Biochemist: What surface does this antibody Fv cover on its target, Immunity protein 42 from Actinomycetes?

The target sequence is: MTQRFGDRARFCVEIGEITPPSMRTVDLWAGGKWLTTDDNTVFLPVFINFLRSTAAQVDRRDVSPCPFPERSPEEIFRLLYADDETDFREQFWLLHWGETVDNVTSYVYLDGDDLVIVFSFWRADRPIPEDLGKVFVARIPPDEFVVVLEQAADLLDQTTGVF

The starting design is: VH: EVQLVESGGGLVQPGGSLRLSCAASGFTISKSYMSWVRQAPGKGLEWVSVIDFRGRIRYADSVKGRFTISRHNSKNTLYLQMNSLRAEDTAVYYCARLHGLGWVWGQGTTVTVSS VL: DIVMTQSPSFLSASVGDRVTITCRASQGISKYLAWYQQKPGKAPKLLIYAASTLQSGVPSRFSGSGSGTEFTLTISSLQPEDFATYYCQQDFILSIMTFGQGTKLEIK

Structural biologist: It covers a patch of helices, strands and loops. The target offers aromatic Y81 and W122, an acidic loop carrying D84, E85 and D87, basic R78 and R89, and the stretches D102 to T105 and L132 to K134. Numbering is sequential along each chain, not by an antibody scheme. All structures and binding changes here are computed predictions, not observations.

Biochemist: What does the first trial, VL Y32->F, do?

Structural biologist: It is predicted to be very harmful. This CDR-L1 tyrosine lies against target R78 and hydrogen-bonds to it. Phenylalanine keeps the ring but lacks the hydroxyl, which suggests that the polar group matters, although the variant has no reliable structure to confirm that.

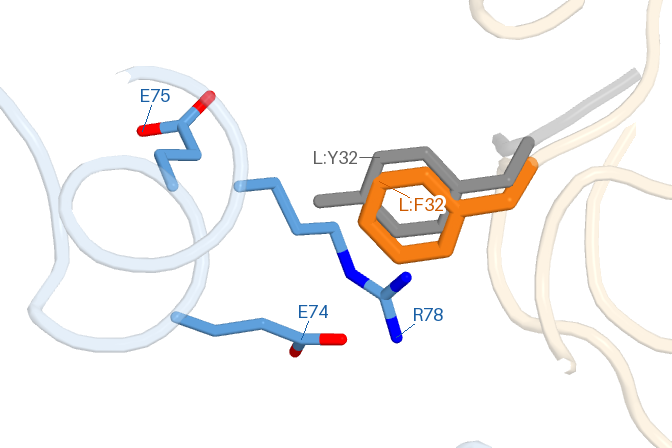
VL Y32->F near target E74, E75 and R78, with the old side chain gray, the new one orange and target residues blue. Here and below, any dashes link polar atoms that lie close in one sampled model; some don't hold up in repeat predictions, and the text doesn't count them.

Biochemist: What about VH S32->H, in CDR-H1?

Structural biologist: The modelled interaction gets much weaker. The serine sits against target D84 and forms a hydrogen bond with it. Histidine can also donate such a bond, but its ring may be too large for the spot. Its placement is uncertain.

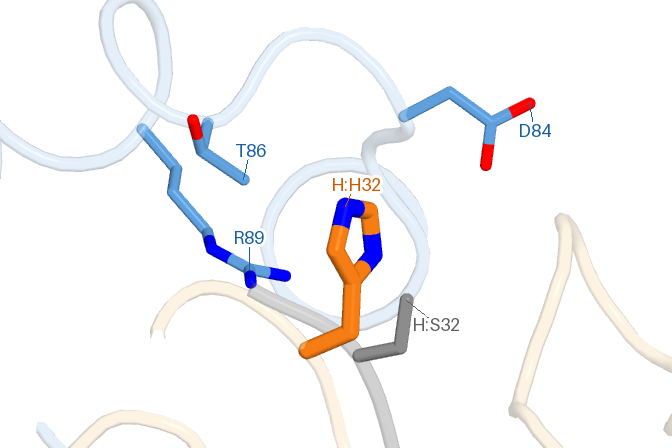
VH S32->H with target D84, T86 and R89.

Biochemist: And VL Y32->D, which puts an acid near the target's arginine?

Structural biologist: That is computed to be strongly unfavorable. Aspartate could in principle pair with target R78, but it is short and removes the ring that rests on that side chain. Target E74 and E75 are also nearby and might repel it. Without a dependable structure, both explanations are inferences.

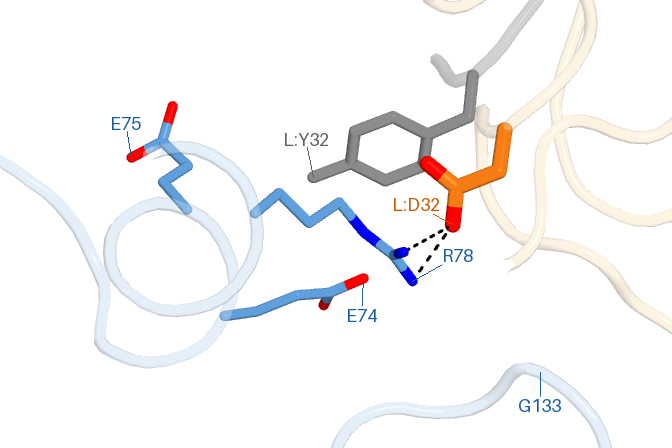
VL Y32->D with target E74, E75, R78 and G133.

Biochemist: How does VL F92->Q fare in CDR-L3?

Structural biologist: It is predicted to weaken binding greatly. The phenylalanine lies over target G133 and K134, while its backbone hydrogen-bonds to target R78. Glutamine has the same backbone, but a flexible polar side chain probably replaces that flat surface poorly. The prediction does not settle where it goes.

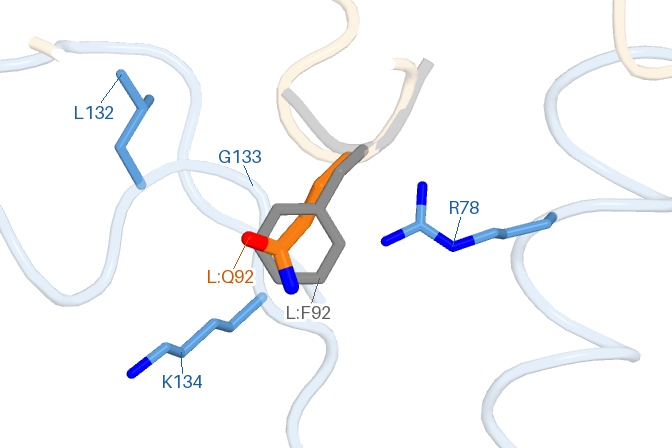
VL F92->Q with target R78, L132, G133 and K134.

Biochemist: What happens with VL Y32->H?

Structural biologist: The modelled interaction gets weaker, though the loss is smaller than with phenylalanine or aspartate. Histidine offers both a ring and hydrogen-bonding atoms, so it may partly imitate tyrosine at target R78 despite its shorter reach. The geometry is too uncertain to show this.

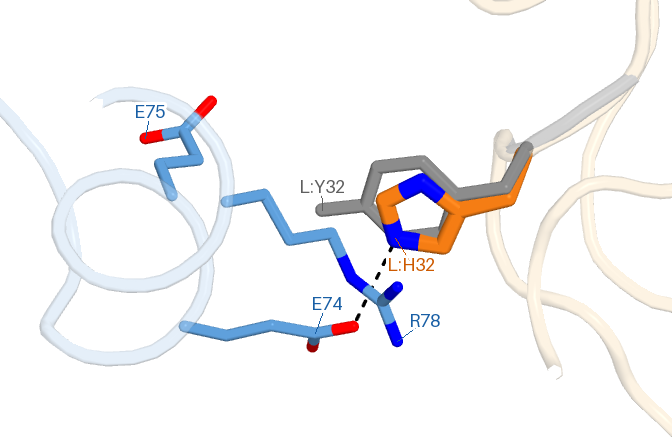
VL Y32->H with target E74, E75 and R78.

Biochemist: What does VH Y33->W give?

Structural biologist: This substitution is predicted to be very harmful. The CDR-H1 tyrosine contacts both Y81 and W122 of the target. Tryptophan brings more aromatic surface, but its double ring may not fit beside two bulky neighbors. No trustworthy arrangement emerges, so crowding is only a hypothesis.

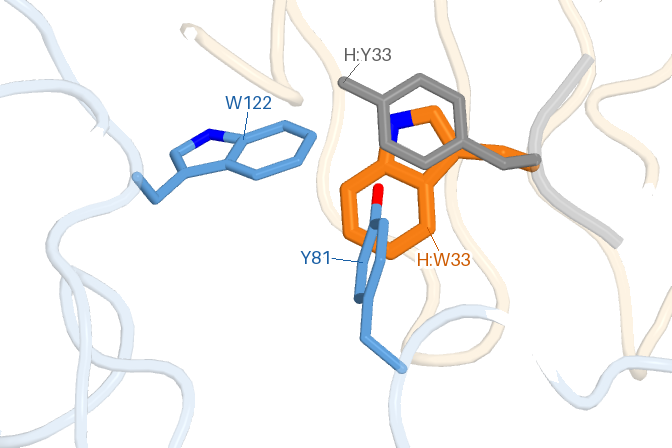
VH Y33->W with target Y81 and W122.

Biochemist: And in CDR-H2, VH R56->Y?

Structural biologist: It is computed to be strongly unfavorable. The arginine hydrogen-bonds to the backbone of target D102 and to target T105, and leans on target W122. Tyrosine might still meet the tryptophan, but one hydroxyl on a rigid ring is unlikely to replace arginine's spread of donors. Its own contacts cannot be assigned reliably.

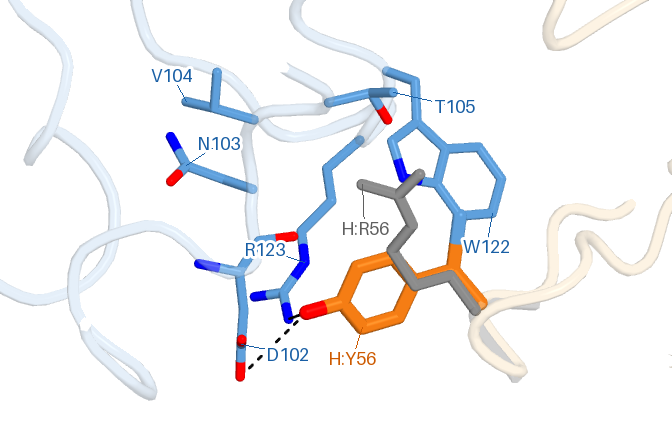
VH R56->Y with target D102, N103, V104, T105, W122 and R123.

Biochemist: How about VH R56->H?

Structural biologist: Predicted binding is again much weaker. Histidine has nitrogen donors, but it is shorter and mostly neutral, so it probably cannot span target W122, D102 and T105 as arginine does. This complex is also poorly defined.

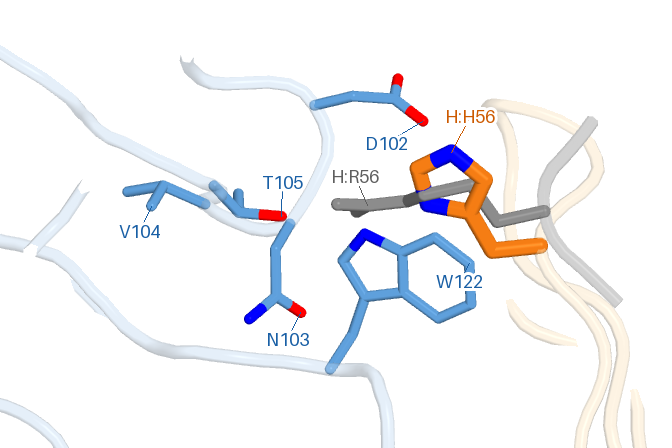
VH R56->H with target D102, N103, V104, T105 and W122.

Biochemist: What is the result for VL F92->A?

Structural biologist: The modelled interaction gets far weaker. A methyl group can cover little of the surface that phenylalanine covers on target G133 and K134. Lost packing is the likely cause, although there is no firm structure to inspect.

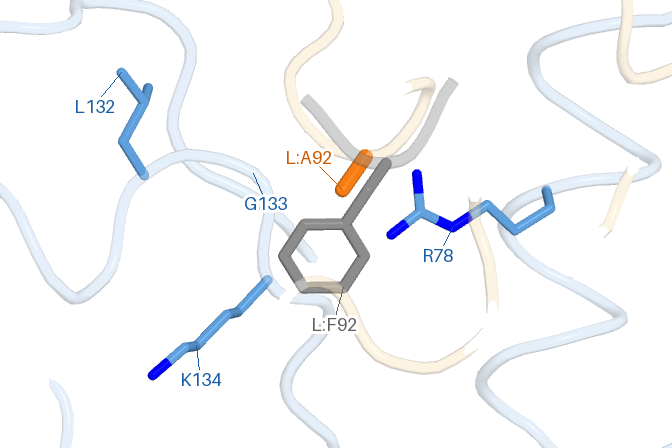
VL F92->A with target R78, L132, G133 and K134.

Biochemist: And for VH R56->S?

Structural biologist: It is predicted to be very harmful. The new contacts are unresolved, but serine is unlikely to crowd anything. Taken with tyrosine and histidine, it points to the loss of arginine's reach, charge and hydrogen bonds near target D102 and T105 as the shared problem.

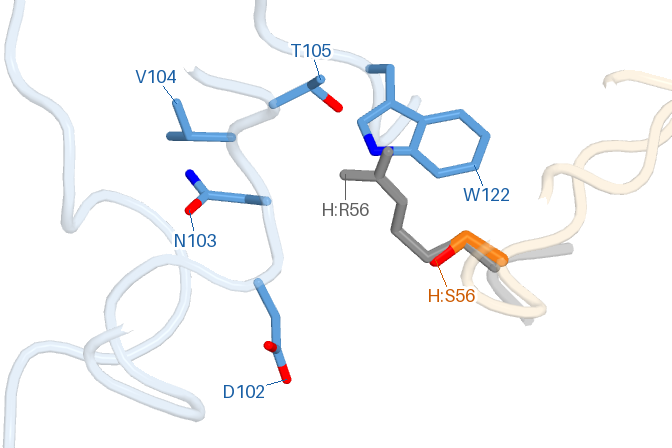
VH R56->S with target D102, N103, V104, T105 and W122.

Biochemist: What does VH S32->F do?

Structural biologist: It is computed to be strongly unfavorable, so the starting design is still the current lead. Phenylalanine's side chain cannot hydrogen-bond to target D84 and, like histidine, is much larger than serine. I infer that a small polar residue suits this site, though neither ring can be placed with confidence.

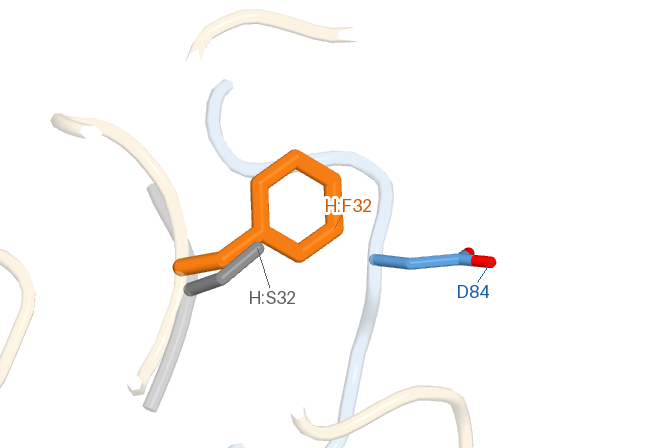
VH S32->F with target D84.

Biochemist: How does VH R58->Q fare?

Structural biologist: It is predicted to be helpful, and the variant becomes the current lead. This CDR-H2 position touches target W122 with either side chain, so that contact does not explain the gain. Glutamine may preserve the packing while removing a positive charge near target R123 and VH R56.

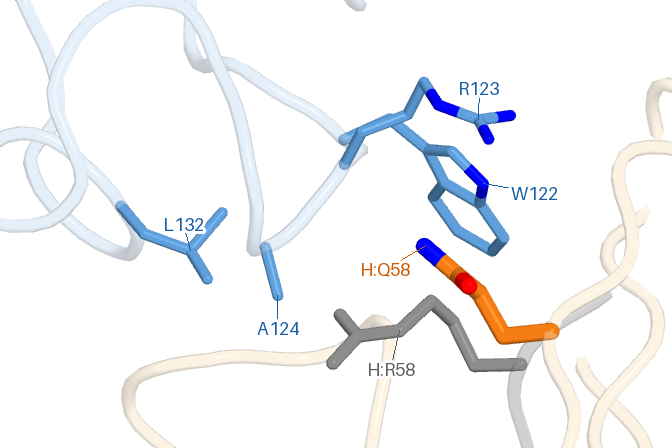
VH R58->Q with target W122, R123, A124 and L132.

Biochemist: With that glutamine carried forward, what about VH Y33->L?

Structural biologist: The modelled interaction gets much stronger, and the current lead now carries both substitutions. Leucine meets target Y81 and W122, just as tyrosine does, so the partners alone do not account for it. Since the larger tryptophan is predicted to be harmful, a compact nonpolar side chain may simply fit these rings better.

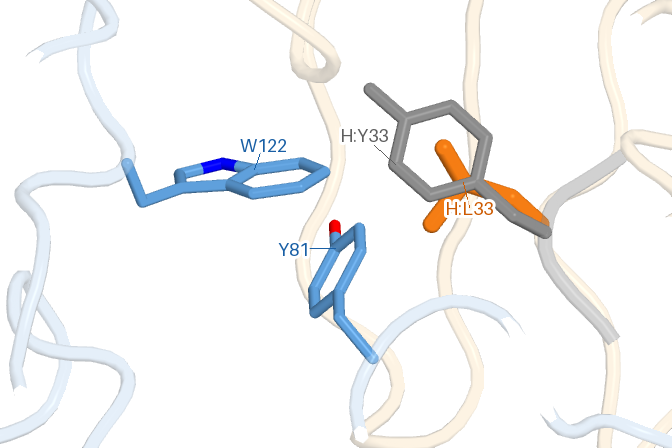
VH Y33->L with target Y81 and W122.

Biochemist: What does VL Y32->F do on this background?

Structural biologist: It is predicted to weaken binding greatly here too. The ring rests against target E74 and R78, but the hydrogen bond to R78 is gone. Elsewhere, VH R56 loses a bond that the current lead makes to the backbone of target V104. VH R97 regains a salt bridge to target E85, present at the start but absent in the current lead, which apparently does not compensate. A large loss on both backgrounds supports a role for the hydroxyl.

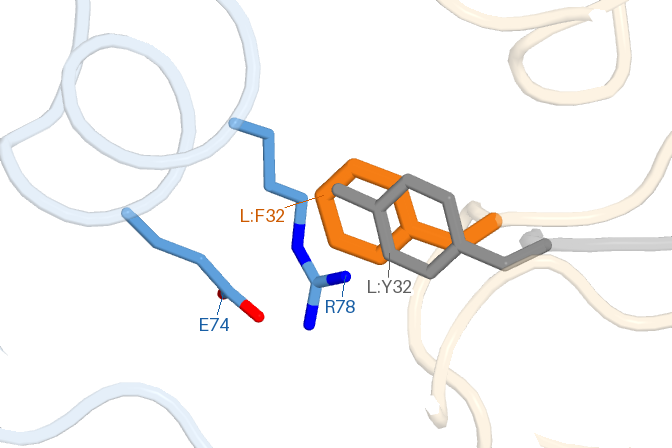
VL Y32->F with target E74 and R78.

Biochemist: And VL F92->Y?

Structural biologist: That is computed to be unfavorable. Tyrosine keeps the backbone hydrogen bond to target R78 and still covers target G133 and K134, so the local contacts offer no explanation. Again VH R97 gains the salt bridge to target E85 while VH R56 loses its bond to the target V104 backbone. The added hydroxyl may shift the fit, or shed water without finding a partner.

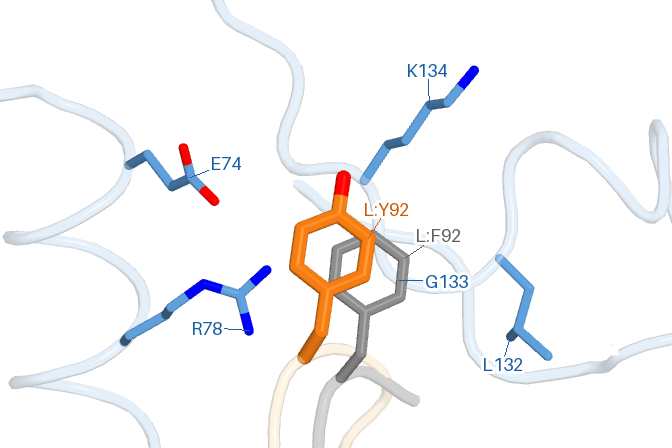
VL F92->Y with target E74, R78, L132, G133 and K134.

Biochemist: What happens with VL F92->V?

Structural biologist: The modelled interaction gets weaker. Valine still touches target G133 but loses target K134 and the backbone hydrogen bond to target R78. VH L33 also loses contact with target W122. The short, branched side chain seems to cover too little, and may alter how the Fv sits.

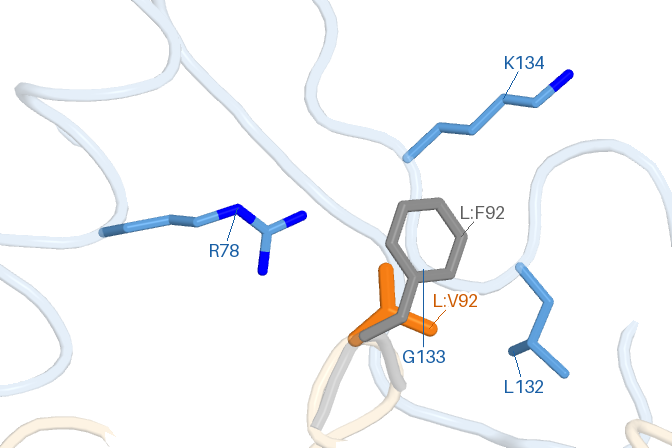
VL F92->V with target R78, L132, G133 and K134.

Biochemist: Which design comes out best overall?

Structural biologist: The one carrying VH Y33->L / VH R58->Q, with VL unchanged. It is predicted to bind much more strongly than the starting design, and its interface is modelled with moderate confidence.

Its sequence is: VH: EVQLVESGGGLVQPGGSLRLSCAASGFTISKSLMSWVRQAPGKGLEWVSVIDFRGRIQYADSVKGRFTISRHNSKNTLYLQMNSLRAEDTAVYYCARLHGLGWVWGQGTTVTVSS VL: DIVMTQSPSFLSASVGDRVTITCRASQGISKYLAWYQQKPGKAPKLLIYAASTLQSGVPSRFSGSGSGTEFTLTISSLQPEDFATYYCQQDFILSIMTFGQGTKLEIK

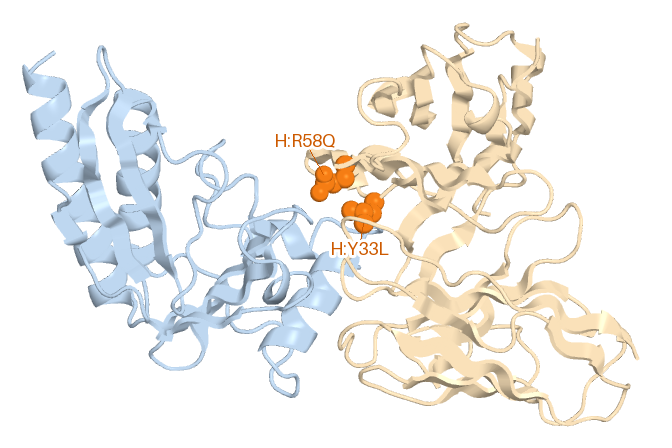
The whole final complex, with the target pale blue, the binder pale orange and the side chains from VH Y33->L / VH R58->Q as orange spheres.

Biochemist: So what does this target want from a binder?

Structural biologist: The predictions favor well-fitted packing around target Y81 and W122, with compact leucine at VH 33 and neutral glutamine at VH 58. Around that center, they favor keeping specific polar partners: small VH S32 for target D84, long VH R56 for target T105 and the nearby backbone, and VL Y32, with both ring and hydroxyl, for target R78. At VL 92, a plain phenyl ring over target G133 and K134 does best among the residues tried.

Other modelled contacts include salt bridges from VH K31 to target D87 and from VH R97 to target D84, along with VH F53 and VL L94 against target Y81, but no trial tests their importance. The predictions argue against bulky rings at VH 32, tryptophan at VH 33, replacing VH R56 or VL Y32, and making VL F92 smaller or more polar. Even one hydroxyl counts: removing it at VL 32 and adding it at VL 92 are both predicted to weaken binding.